User: My target is an EF0163 family protein from Enterococcus faecalis, possibly just one domain of it.

Target sequence: TDFSLSESDSKAFSEERTRDTVSETTETSVKEMKVNNKELLQSFGEAYANYSSINDRNEKLKKLMTAECIKKNGIDVKTAVQLSSEGNVETVYQSGDNKYAVILTCKQSGRTIRVLLLASVKDGKISEMTYNTIKQEY

Starting 94-residue minibinder: NEYEYIFEYEVDQMFDVLNALQDVIKKAQKGEETVEAVESNLKAYQFAFANFKRNMKKLAEEDPALIGATEKAVAFFQEQGEINEGLYLELKGQ

Modelled complex:
Amino acid sequence: TDFSLSESDSKAFSEERTRDTVSETTETSVKEMKVNNKELLQSFGEAYANYSSINDRNEKLKKLMTAECIKKNGIDVKTAVQLSSEGNVETVYQSGDNKYAVILTCKQSGRTIRVLLLASVKDGKISEMTYNTIKQEY
Amino acid sequence: NEYEYIFEYEVDQMFDVLNALQDVIKKAQKGEETVEAVESNLKAYQFAFANFKRNMKKLAEEDPALIGATEKAVAFFQEQGEINEGLYLELKGQ
Repeated sequence: TDFSLSESDSKAFSEERTRDTVSETTETSVKEMKVNNKELLQSFGEAYANYSSINDRNEKLKKLMTAECIKKNGIDVKTAVQLSSEGNVETVYQSGDNKYAVILTCKQSGRTIRVLLLASVKDGKISEMTYNTIKQEY
Repeated sequence: NEYEYIFEYEVDQMFDVLNALQDVIKKAQKGEETVEAVESNLKAYQFAFANFKRNMKKLAEEDPALIGATEKAVAFFQEQGEINEGLYLELKGQ
């Protein structure tokens, strides 16, 4: 009877130690990746909300995006367009595995607009994105 | 309504991009700007127009009353893009 309890405790302890070690390692890696990705998306949103020109915006964005995403979205293209933006990141939301939604409120050319950035992350960089003007939800 | 507000914003932005391209082309025709600058601004227009088209499709789906306006706006900026690309090619060929 006493040995049965000891055997159960030893088996449970061994299983918990093995699962805890694997779970802790996996959980720690996932936590670090999630924290890094949210910091990335915060910076990405800040760059899209706050800039003195499109060229200024694009120089900030290049540091946060994969080469393919830069090219697909024309972030490496210079332009004479004189547009500035002042705004805030309202929300960074994880919508799926490596998929995020960022809500911005911006003032541009006398208009207050709300923007939804939909983004994917690969290896710590924005790998896909769309820029969407959305309702104010009032 | 809010969909009309978004439509007006998107159109205003496309006009800003178009005006910048037209100004760079005019300067290049006078020898006051490079053909490379025209090419860069034409590419910027093309990227902006692709995004514009996507947003116009979404607006028309969300507010069917805007179908006519969005179609006319897309057609207008498509035509302007073709005209200005032609001017770029003339400058490049010189």

What is the site like?

Model: The binder's first helix lies along the target's strands around Arg111 and Thr133. Its second helix follows the target's loop from Val77 to Val81 and also reaches the strand at Tyr131. All structures and outcomes here are computed rather than measured, with each swap's effect inferred from a predicted complex. Every swap is in the binder, and each mutant is compared with the current lead, initially your starting design.

User: If the Tyr9His mutant were made, would it lose grip on the target?

Model: Yes, its predicted grip loosens sharply. Tyr9, in helix 1, hydrogen-bonds to target Gln108 and rests against Arg111, Ile113 and Thr133. The mutant cannot be placed reliably, so there are no new contacts to explain the loss.

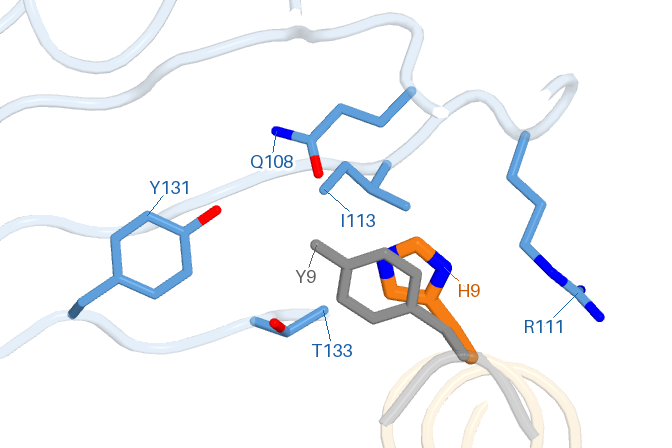
Tyr9His, overlaid on the starting pose near target Gln108, Arg111, Ile113 and Thr133, with the old side chain gray, the new one orange and target residues blue. Each close-up shows one of several predicted models, with close polar atoms joined by dashes; the text counts only contacts that most of the models share.

User: Can I order Val24Ala without worrying about losing binding?

Model: No, predicted binding drops steeply, again without a dependable pose. Val24, in helix 1, only grazes target Ala80, which hardly explains so large a loss. Its bulk may help support the binder's own helices.

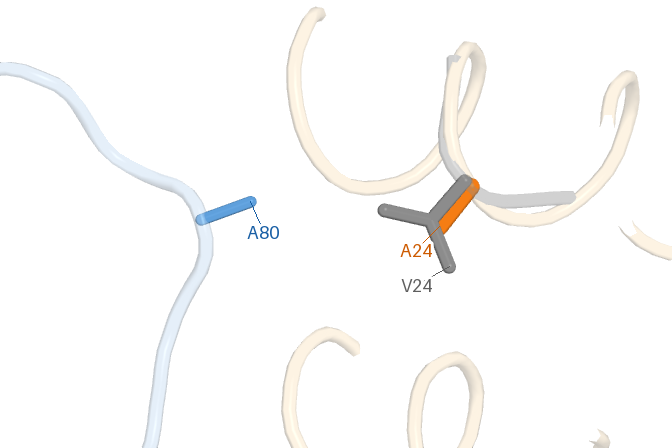
Val24Ala, overlaid on the starting pose near target Ala80.

User: Which better describes Ala44Phe: a stronger binder than the current lead, or a weaker one?

Model: A stronger one, as modelled, and it becomes the lead. Ala44, in helix 2, merely brushes target Val77 and Thr79, whereas phenylalanine settles against target Ile54, Thr79 and Val81. Filling that largely nonpolar space probably outweighs binder Arg54 losing its hydrogen bond to the target's Tyr131 backbone.

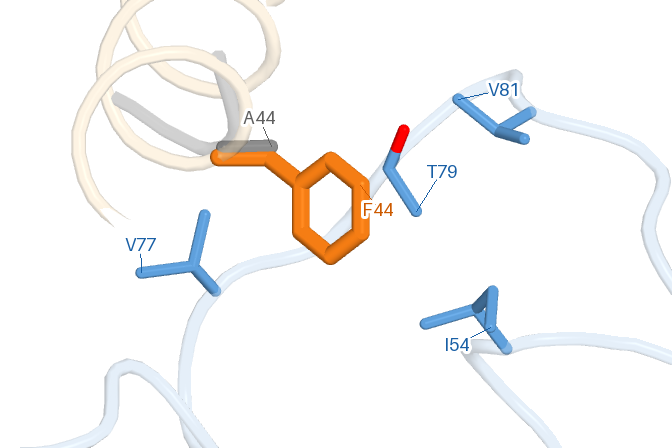
Ala44Phe with target Ile54, Val77, Thr79 and Val81.

User: What is the expected outcome of Ala37Trp?

Model: Predicted binding improves, so this swap is kept too. Ala37, in helix 2, has no lasting contact with the target. Tryptophan reaches target Lys78, Thr79 and Ala80, and its broad ring probably helps by covering more of that loop.

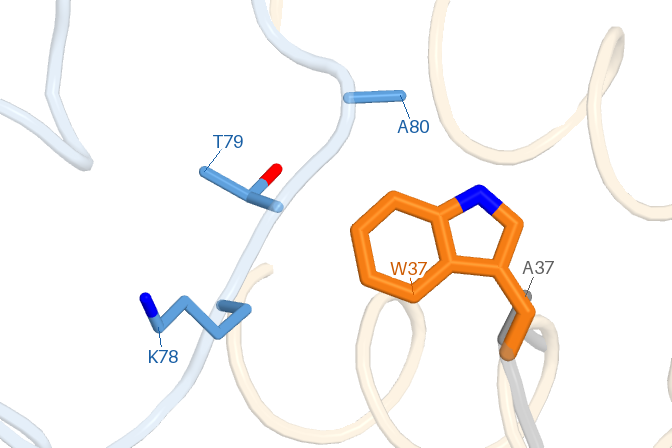
Ala37Trp with target Lys78, Thr79 and Ala80.

User: Would Lys43Leu lose grip?

Model: No, the modelled grip stays about the same, and the lead stands. Both side chains lean on target Val77 from helix 2, suggesting that a hydrocarbon stretch suffices and the charge matters little.

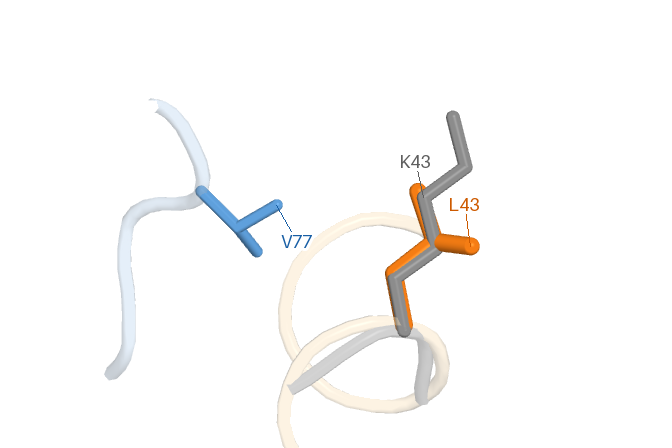
Lys43Leu with target Val77.

User: Can I order Gln80Glu without risking binding?

Model: Yes, binding is predicted to hold steady, leaving the lead unchanged. Binder position 80 is in helix 3, and neither residue engages the target. Binder Ala20 loses contact with target Ala80 at no apparent cost.

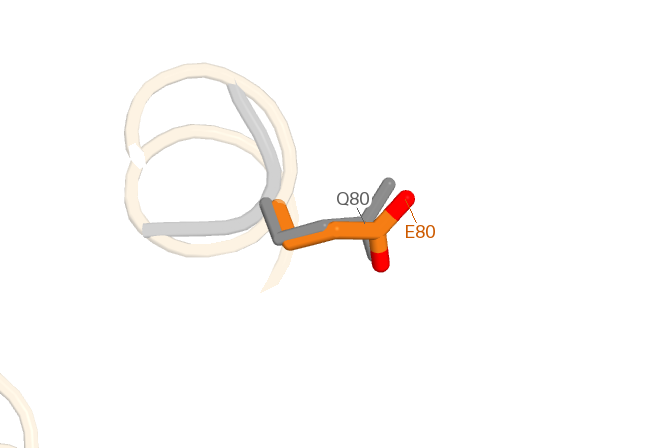
Gln80Glu, with no target residue close enough to draw.

User: Is Asn55Ser stronger or weaker than the current lead?

Model: Neither; predicted binding is comparable, so it is not kept. Asn55, in helix 2, hydrogen-bonds to the target's Thr133 backbone, while the shorter serine makes no consistent contact. Binder Lys43 also slips off target Val77. Both contacts seem dispensable here.

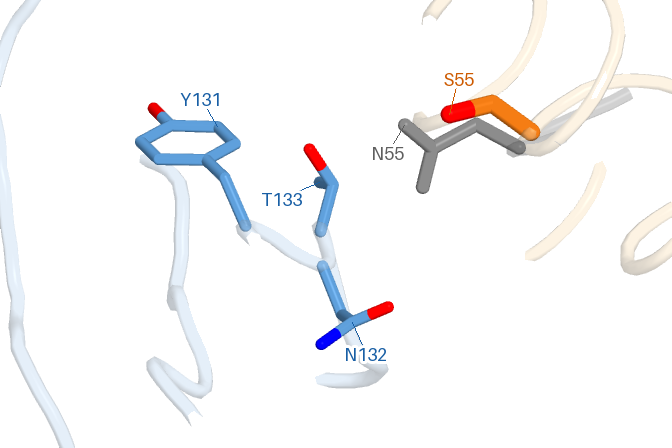
Asn55Ser with target Tyr131, Asn132 and Thr133.

User: What is expected from Tyr9His together with Val24Ile?

Model: Better predicted binding, and both swaps join the lead. His9 retains tyrosine's hydrogen bond to target Gln108 and its packing against Arg111 and Ile113, but not Thr133. Ile24 rests on target Ala80, which valine only grazed, while binder Ala20 loses that contact.

Neither swap can take the credit alone. Tyr9His fared very badly in the starting design, so its effect appears to depend on context, which now includes Ile24, Trp37 and Phe44.

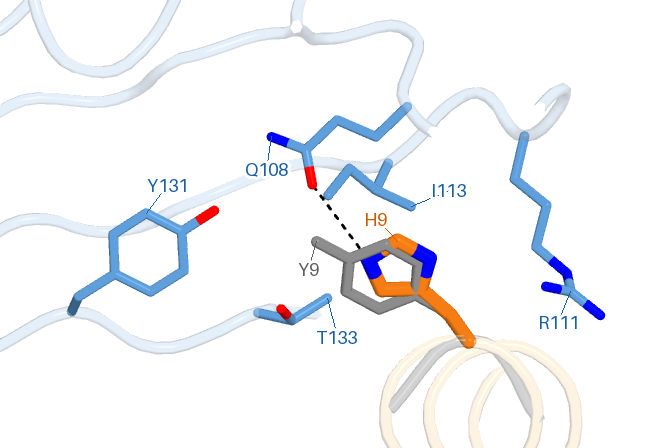
Tyr9His in the double mutant, with target Gln108, Arg111, Ile113 and Thr133.

User: Would Glu8Gln loosen the grip?

Model: No, the computed grip is much the same, and the lead stays. Glu8, in helix 1, skims target Arg111, and glutamine sits more fully against it. The closer fit may offset the loss of an attracting charge.

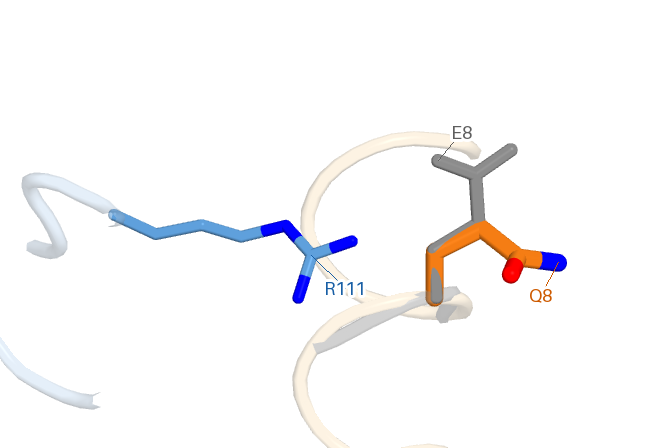
Glu8Gln with target Arg111.

User: Can I order Asp12Glu without losing binding?

Model: Yes, predicted binding holds, with no change of lead. Either acid forms a salt bridge from helix 1 to target Arg111. In the mutant, binder Glu8 also pairs with that arginine and His9 packs against target Gln108, but binder Gln13 loses its hydrogen bond to Gln108.

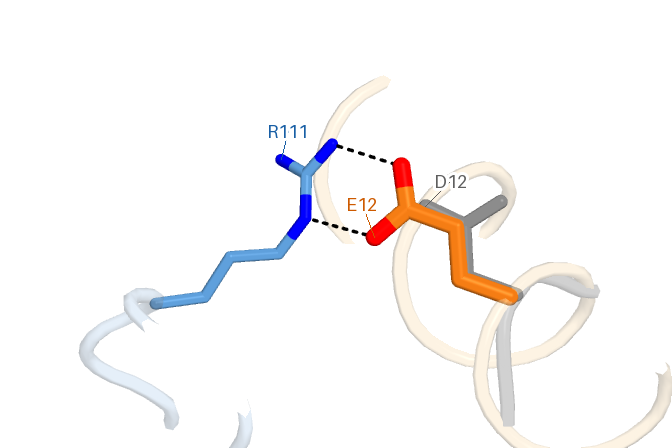
Asp12Glu with target Arg111.

User: Which describes Asn55Glu, stronger or weaker?

Model: Neither; it is modelled as equivalent and is left out. Like asparagine, glutamate touches target Asn132 and hydrogen-bonds to the Thr133 backbone, but it loses the bond to Tyr131's backbone. Binder Gln13 switches from target Gln108 to Ser109, and binder Arg54 leaves target Thr130. As with serine, position 55 looks forgiving.

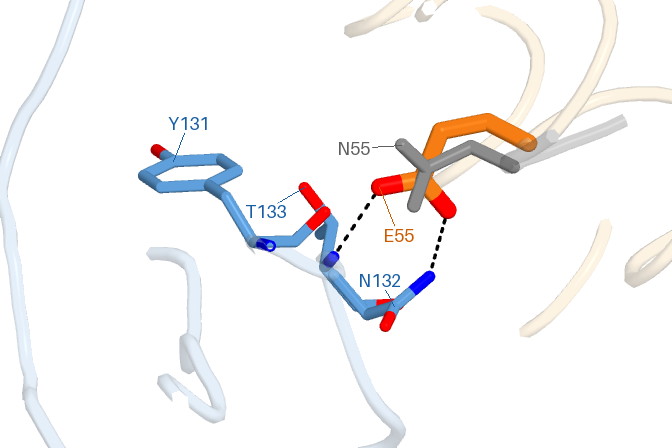
Asn55Glu with target Tyr131, Asn132 and Thr133.

User: What is the expected outcome of Asp12Arg?

Model: Predicted binding is comparable, so the lead stands. The salt bridge to target Arg111 gives way to a close approach of like charges. However, Arg12 lies against target Ser109 and hydrogen-bonds to its backbone, while binder Glu8 takes over the salt bridge, which plausibly compensates.

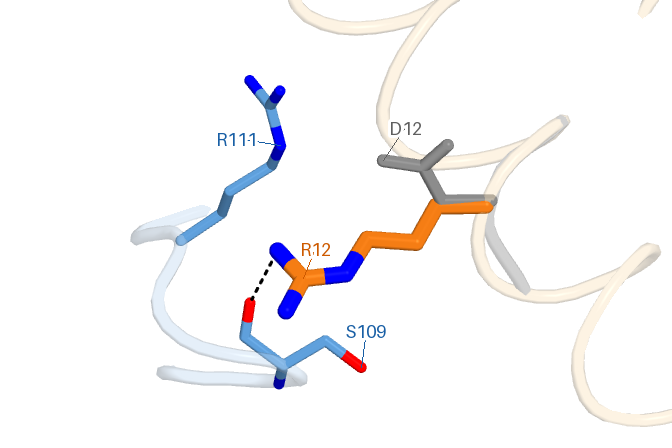
Asp12Arg with target Ser109 and Arg111.

User: Would His9Pro lose grip?

Model: Yes, the predicted grip weakens greatly, and His9 stays. Proline keeps contact with target Ile113 but loses Gln108 and Arg111. Binder Glu2 and Tyr3 also stop packing on target Lys135, and Tyr5 on Arg111, although Glu10 gains packing on target Thr133. Proline lacks the backbone hydrogen a helix needs, so it probably distorts the start of helix 1.

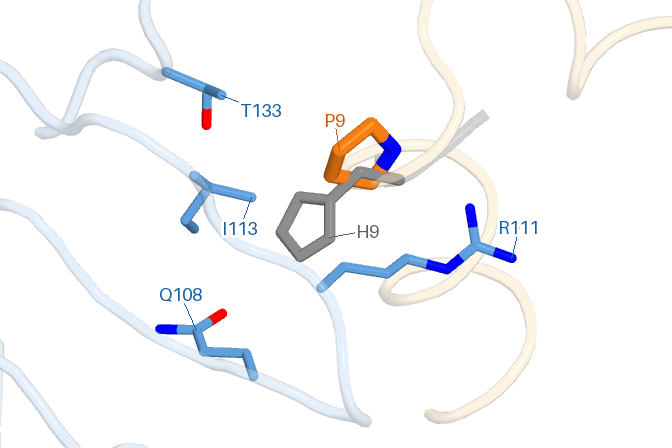
His9Pro with target Gln108, Arg111, Ile113 and Thr133.

User: Can I order Tyr5Glu with His9Tyr without worrying about binding?

Model: No, predicted binding drops, so neither is kept. Tyr5, in helix 1, lies against target Arg111 and hydrogen-bonds to the Thr112 backbone, whereas glutamate only brushes Arg111. Tyr9 keeps histidine's contacts and regains target Thr133. That points to losing Tyr5 as the cause, though neither swap is isolated here.

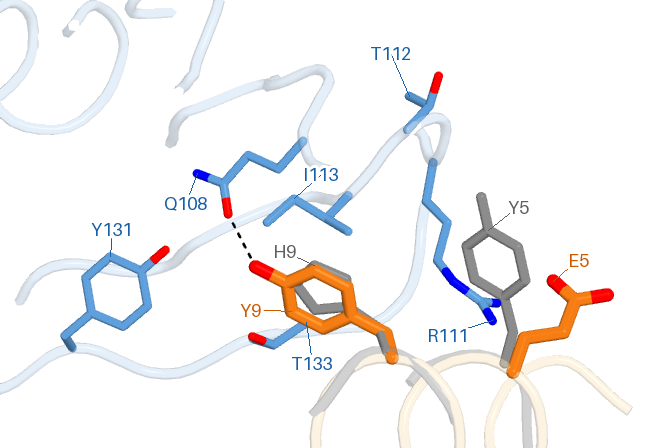
Tyr5Glu and His9Tyr with target Gln108, Arg111, Thr112, Ile113 and Thr133.

User: Is Phe47Glu stronger or weaker than the current lead?

Model: Weaker, as modelled, so Phe47 stays. From helix 2, its ring covers target Asn73, Gly74 and Val77, while glutamate touches only Gly74. Binder Arg54 also lets go of target Thr130, Tyr131 and Asn132, although His9 gains packing on target Gln108. A charged group is probably a poor substitute for that broad nonpolar face.

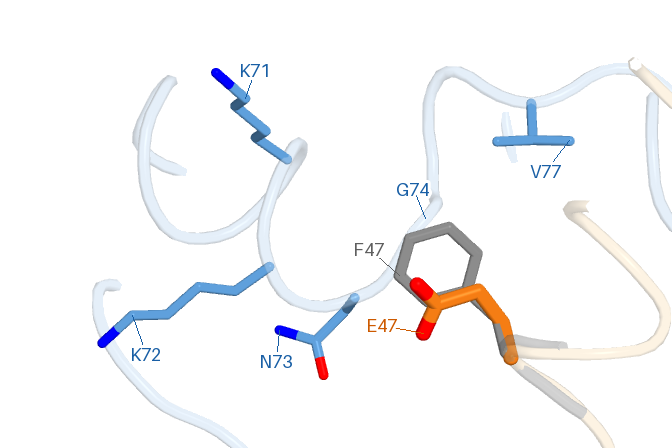
Phe47Glu with target Asn73, Gly74 and Val77.

User: What is expected from Glu10His?

Model: Similar predicted binding, and the lead is unchanged. Histidine preserves glutamate's hydrogen bond from helix 1 to target Thr133 and adds packing there. Losses elsewhere may cancel any gain: binder His9 no longer bonds to target Gln108, and Ile24 leaves target Ala80.

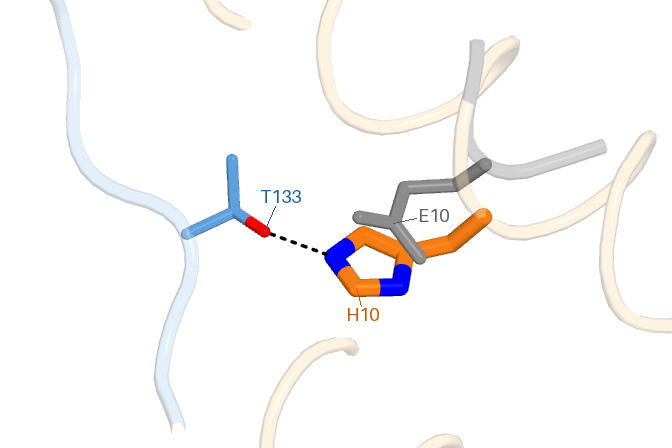
Glu10His with target Thr133.

User: Would Glu8Lys with Asn41Glu lose grip?

Model: No, the modelled grip barely changes, and neither is adopted. Lys8 only skims target Arg111, as glutamate did. Glu41, in helix 2, preserves asparagine's packing on target Thr79 and its hydrogen bonds to Thr79 and the Ala80 backbone. Binder Lys58 gains packing on target Asn132, while His9 loses its bond to target Gln108 and Ile24 its contact with target Ala80.

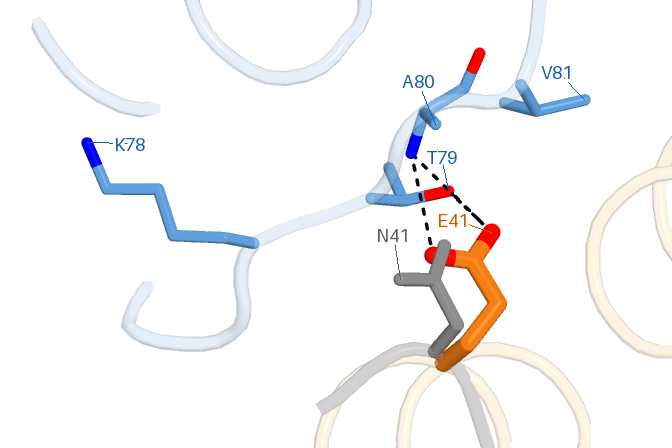
Asn41Glu in the double mutant, with target Lys78, Thr79, Ala80 and Val81.

User: Which design is best overall?

Model: The one carrying Tyr9His, Val24Ile, Ala37Trp and Ala44Phe. It has a confidently modelled interface and is predicted to bind far better than the start.

Final sequence: NEYEYIFEHEVDQMFDVLNALQDIIKKAQKGEETVEWVESNLKFYQFAFANFKRNMKKLAEEDPALIGATEKAVAFFQEQGEINEGLYLELKGQ

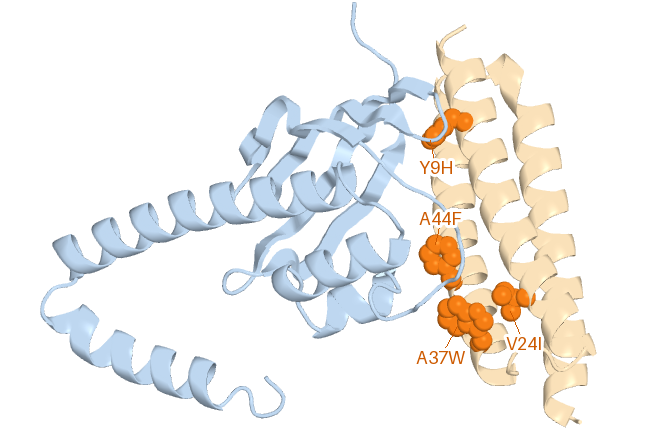
The final complex, with the target pale blue, the binder pale orange and the changed side chains as orange spheres.

User: What does this target want from a binder?

Model: The predictions favor large nonpolar side chains around the target's Gly74 to Val81 stretch: binder Trp37 over the loop, Phe44 against target Ile54 and Val81, and Phe47 by target Val77. They also favor a branched residue at binder position 24, with isoleucine in the best design.

Along the target's strands, they favor a hydrogen-bonding ring at binder position 9, near target Gln108 and Arg111, and probably tyrosine at 5. Whether histidine works at 9 depends on the rest of the design. Binder positions 10 and 41 keep their hydrogen bonds with the polar replacements tried, and 8, 12, 43, 55 and 80 tolerate change without clear gain.

The predictions argue against proline at binder position 9, alanine at 24, glutamate at 47 and, less certainly, glutamate at 5.